Student: The target is the glutamine amidotransferase type-2 domain of Rhizobium meliloti glutamine--fructose-6-phosphate aminotransferase: CGIVGIVGNQPVSERLVEALKRLEYRGYDSAGVATIDAGTLQRRRAEGKLVNLESRLREEPLAGTIGIAHTRWATHGAPTERNAHPHFTEGVAVVHNGIIENFAELKDELAAGGAEFQTETDTEVVAHLLTKYRRDGLGRREAMHAMLKRVKGAYALAVLFEDDPSTIMAARNGPPLAIGHGSGEMFLGSDAIALAPFTNEITYLIDGDWAVIGKT

The starting design is an 80-residue minibinder: DKEVINGLELNYPPNSDSDRVFIILPVPDGGRTFRVRFFINFKNKTEEEIKELFEDLKEALEAGSPDVISDLAEIVRKFN

The two are predicted to dock like this:
């Protein structure tokens, strides 16, 4: 699986896909992009190879200047657009590499509190936790931190909050995650190879880190 | 526990940050040189383990594989 993010000054969707292509050396089976444009989360997803996502974006462009993107590794079972990342809940978009080991327990708790799950993915639990904490009155950083105290397992995460078009939040516990430093732009990648077209300056996160990533 | 680096705010677990440092490695790759920052946790490390870390990093840089940045990252991950 692959994660890319850009906080920039110009539309990011094409560059996000270009960066995902550098991660596509293992036969991925779905991909997606989320951006924030004019205060609204928008998403394009596609089943199959990245060329399908590119075609979708040509037909239905995204103009947002901040975004996250994801590709999934080919597995047994049907890849579907519905199960592709990014996953949305009210005000939140999430992409994820890894496994949230306690997702069943968290899902039961969230469902008992009224959350409606649309997929069978463990990633959706992360999105619902964030939305719940925001509805409970926590700020964005506090919601991120609270969610991270609840989830267990190996994960790399990237998060957009709809009401903050200037930052991406990220977290690492196991799967790699790196930050690319640009001039007036910042980048996020699950592998430095995805960041190479944009920058020579890279910072790797370590287990337990979480980050707020903005332009400056 | 927080650290800020030009557009990047890093947050990490409390009570574990006193031995956290960073290094910046100039890493040749594909005719370019990258500046790669790694955070290293020296808490509860022996002198021998620290020597092995730096020897492993040196060997990876000298080997110059196409995956050198990822190899360095994995060496640091295993040490931490």

What does the site look like?

Tutor: The structures and outcomes here are all computed predictions, untested by measurement. Binder strand 2 pairs with the target backbone at W210 and V212, while strand 4 pairs along target N200, I202 and Y204. Binder V36, F38, I69 and A73 gather around target Y204.

Student: Trial 1 changes strand 4 with F38L and F39W. What happens?

Tutor: The result is expected to be a much weaker binder. F38 rests against target Y204, and F39 against target T203 and I206, but the variant has no reliable placement. A smaller side chain beside a bulkier one may spoil the fit. The start remains the working design.

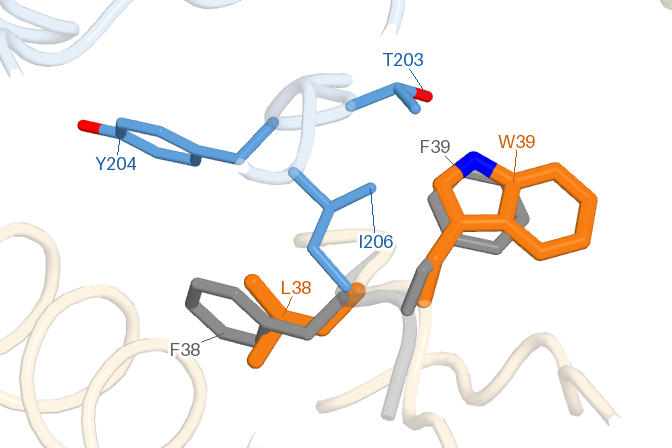
F38L and F39W near target T203, Y204 and I206, with old side chains gray, new ones orange and target residues blue. In every panel, a dashed line is a polar contact in that particular model; the text follows the consensus of the predictions, so the two can differ.

Student: What about L8V, S18P, T33V and E52K in trial 2?

Tutor: They are expected to hurt. In strand 2, V8 keeps L8's contact with target I179 but trades H181 and T203 for M186. Positions 18, 33 and 52 make little or no contact either way. Despite gains elsewhere, G7 loses its backbone bond to target G214, and R20 and V36 lose packing, which may explain the decline.

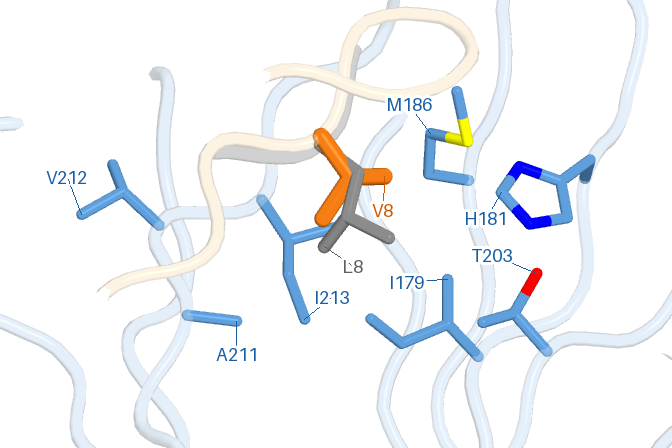
L8V among target I179, H181, M186 and T203.

Student: Trial 3 pairs E9I with R20N.

Tutor: A far weaker binder is expected, with no dependable bound arrangement. E9 in strand 2 and R20 in strand 3 form salt bridges with target R141 and D209, respectively. Neutral replacements cannot keep either bridge, a plausible cost.

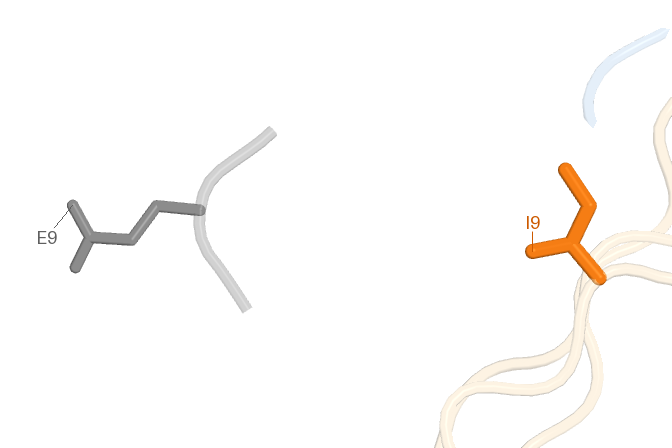
E9I with the old binder overlaid on the new pose, and no target residue near enough to draw.

Student: And L8Q with A73Y in trial 4?

Tutor: That pair is expected to hurt badly, leaving the docking uncertain. Glutamine puts a polar group where L8 meets target I179, while tyrosine may crowd the spot where A73, in helix 2, meets target Y204. Either could be responsible.

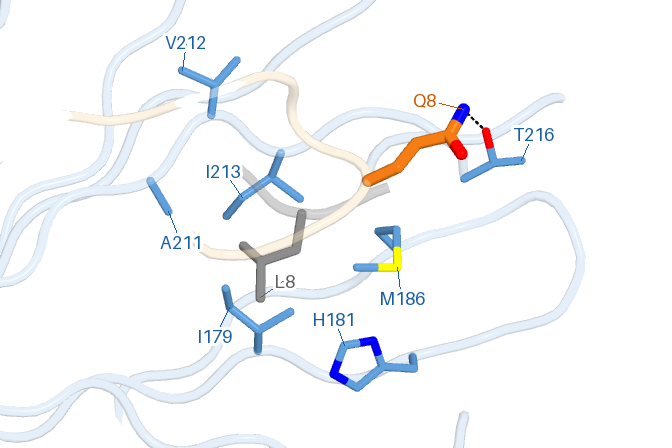
L8Q near target I179, H181 and I213.

Student: Trial 5 combines E9D, N11W, R35T and V36M.

Tutor: This is expected to be a much weaker binder, and its contacts cannot be assigned reliably. The changes shorten the acid reaching target R141, remove R35's salt bridge to target E201, and enlarge side chains lying against target W210 and I202. Both charge pairing and fit may suffer.

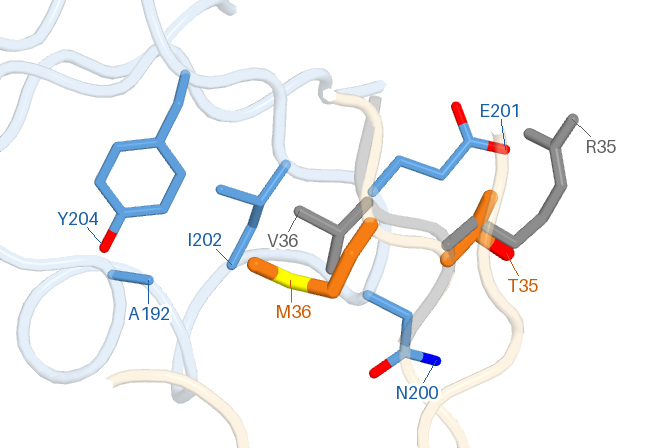
R35T and V36M beside target E201, I202 and Y204.

Student: How do N11M, R32Y, T33Y and N80V fare in trial 6?

Tutor: They are expected to hurt greatly, and no clear binding mode emerges. T33 and N80 only graze the target to begin with. Likelier causes are disturbing R32's hydrogen bonds to target A196 and N200, or N11's fit against target W210.

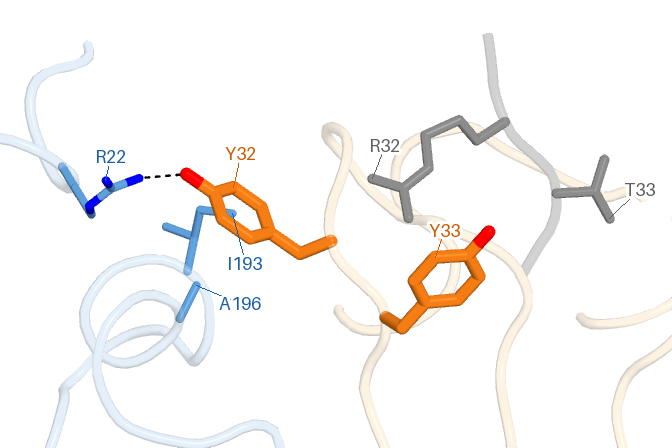
R32Y and T33Y with the old binder overlaid on the new pose, near target R22, I193 and A196.

Student: Trial 7 makes P13T and F34Q.

Tutor: Expect a much weaker binder, without a trustworthy placement. The loop residue P13 touches target G208, and F34 in strand 4 covers target A196, N200 and I202. The changes may loosen the loop and sacrifice a useful nonpolar surface.

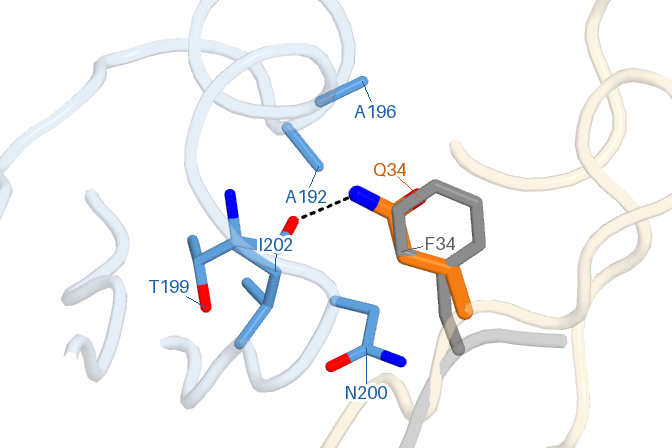
F34Q near target A196, N200 and I202.

Student: What of L8V, L10I, Y12F and R20Y in trial 8?

Tutor: Predicted binding is about the same, so the working design stays. I10 now settles against target L205 and D209, and F12 against target I206 and D209, where both positions had only faint contacts. V8 shifts toward target M186 and I213. The added packing may offset the loss of R20's salt bridge.

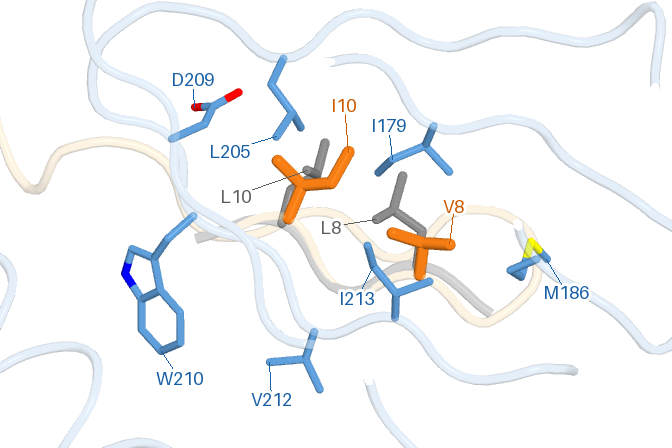
L8V and L10I among target I179, M186, L205, D209 and I213.

Student: Trial 9 brings N11D and R77N.

Tutor: Together they are expected to hurt severely, with no convincing docked structure. R77N removes a positive charge near target R172, which looks reasonable. However, N11D adds a negative charge where the binder pairs with target W210, next to D209. That may be unfavorable, though the effects are not separated.

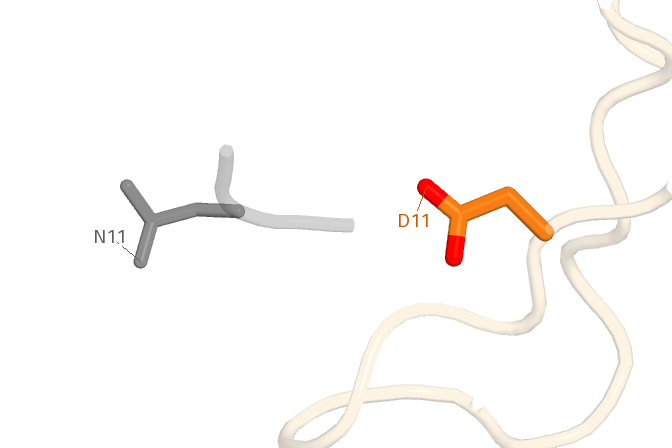
N11D with the old binder overlaid on the new pose, and no target residue within drawing range.

Student: Trial 10 is R77H alone.

Tutor: It is expected to help. In helix 2, R77 sits near the like charge of target R172, whereas H77 hydrogen-bonds to that residue. Histidine is mostly neutral and can accept a hydrogen bond, so repulsion probably becomes attraction. R77H enters the working design.

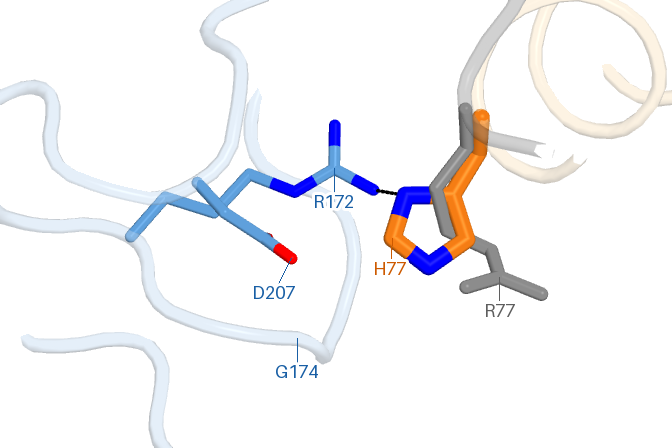
R77H beside target R172, G174 and D207.

Student: Trial 11 tries G7N, R35M, V36S and H77K.

Tutor: A much weaker binder is expected, with its position unresolved. Lysine restores positive charge near target R172, methionine cannot form a salt bridge with target E201, and serine offers less nonpolar surface to target I202 and Y204. Replacing G7 may also strain the loop bonded to target G214.

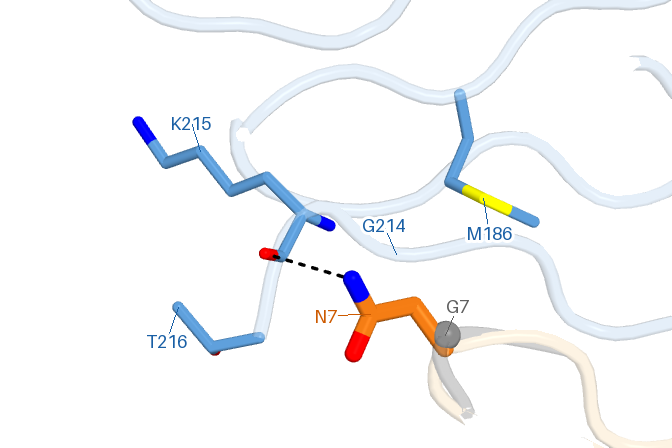
G7N near target M186, G214, K215 and T216.

Student: What do R37N and F38L do in trial 12?

Tutor: They are expected to hurt considerably, though the local contacts do not explain it. N37 keeps the backbone pairing and adds hydrogen bonds to target E201 and T203, while L38 still touches target Y204. Farther away, G7 loses target G214 and L8 loses target I179 and H181, suggesting that the binder shifts.

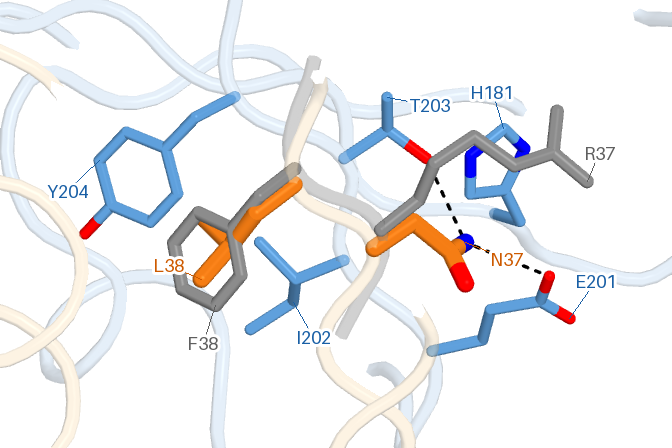
R37N and F38L along target E201, I202, T203 and Y204.

Student: Trial 13 pairs L10I with S70R.

Tutor: This one is expected to be a stronger binder. L10 only brushes the target, while I10 fits against target L205 and D209. In helix 2, S70's hydrogen bond to target D191 becomes a salt bridge from R70. Shape and charge may both contribute, and both changes join the working design.

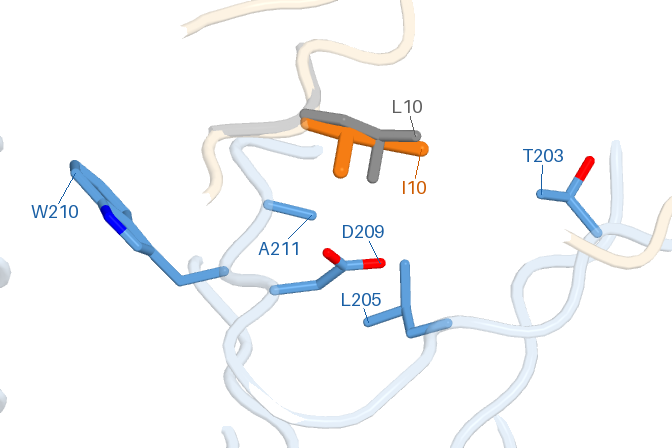
L10I near target L205, D209, W210 and A211.

Student: And I5Y, E9M, R37T and F38W in trial 14?

Tutor: The set is expected to hurt a great deal. Y5 gains contacts with target H181 and E201, and T37 and W38 retain their predecessors' partners. But M9 gives up the salt bridge to target R141, and L8 and I10 lose some packing. Those losses may outweigh the gains.

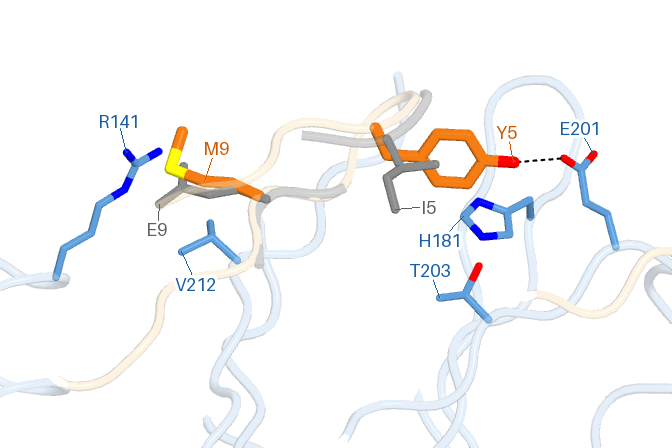
E9M and I5Y near target R141, H181, E201 and V212.

Student: Trial 15 combines N6P, L8A, F22P and T33V.

Tutor: A stronger binder is expected, and all four enter the working design. The backbone of P6 gains a hydrogen bond to target H181. A8 leaves L8's partners for target I213, while I5 takes over target H181 and T203, so the smaller residue may let this segment reseat. Position 22 has no steady contact either way. V33 loses a backbone bond that T33 now makes to target N200, while R32 gains a hydrogen bond there.

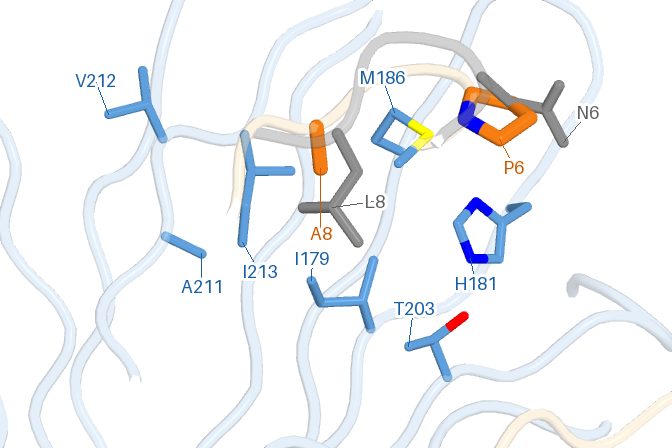
L8A and N6P among target I179, H181, T203 and I213.

Student: What about G7T, Y12A, R32Y and R35K in trial 16?

Tutor: They are expected to hurt substantially. T7 and K35 keep their backbone bonds, and position 12 stays peripheral. Y32, however, loses R32's hydrogen bonds to target A196, T199 and N200, and both I5 and P6 lose target H181. Either region could account for the drop.

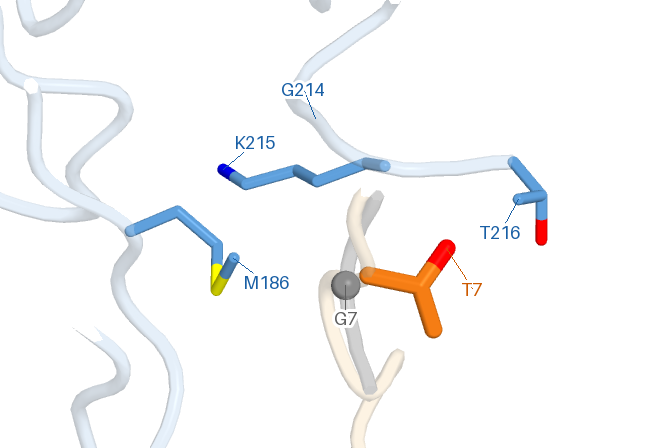
G7T beside target M186, G214, K215 and T216.

Student: Which design is best overall?

Tutor: The working design from trial 15 is expected to be a much stronger binder than the start. It carries N6P, L8A, L10I, F22P, T33V, S70R and R77H: DKEVIPGAEINYPPNSDSDRVPIILPVPDGGRVFRVRFFINFKNKTEEEIKELFEDLKEALEAGSPDVIRDLAEIVHKFN

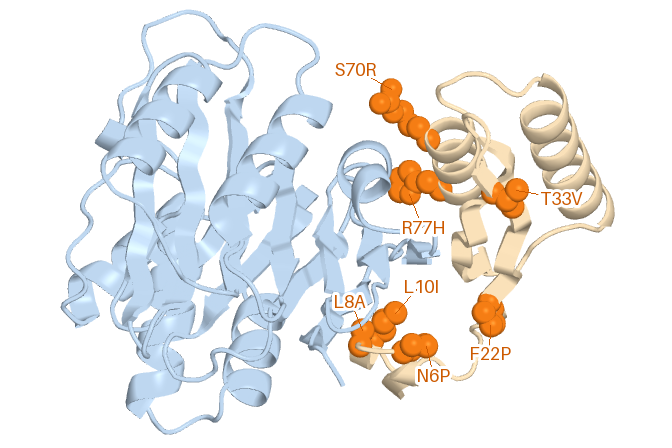
The final complex, with the target pale blue, the binder pale orange and side chains that differ from the start as orange spheres.

Student: What does this target want from a binder?

Tutor: The predictions favor backbone pairing on two edges: binder G7, E9 and N11 with target G214, V212 and W210, and binder R35 and R37 with target N200, I202 and Y204. Nonpolar side chains support it, with F34, V36, F38, F39, I69 and A73 covering the region around target I202 and Y204, and I10 against target L205. A small residue suits position 8 when accompanied by P6 and packing from I5.

Around that core, they favor complementary polar groups: acidic E9 facing target R141, basic R20 and R70 facing target D209 and D191, R32 donating hydrogen bonds near target A196, and histidine at 77 facing target R172. Only R77H is tested alone, so the other preferences are inferences. The predictions argue against positive charge at 77, and against combinations that remove the acid at 9, put tyrosine at 32, resize F38, or make 34 or 36 polar.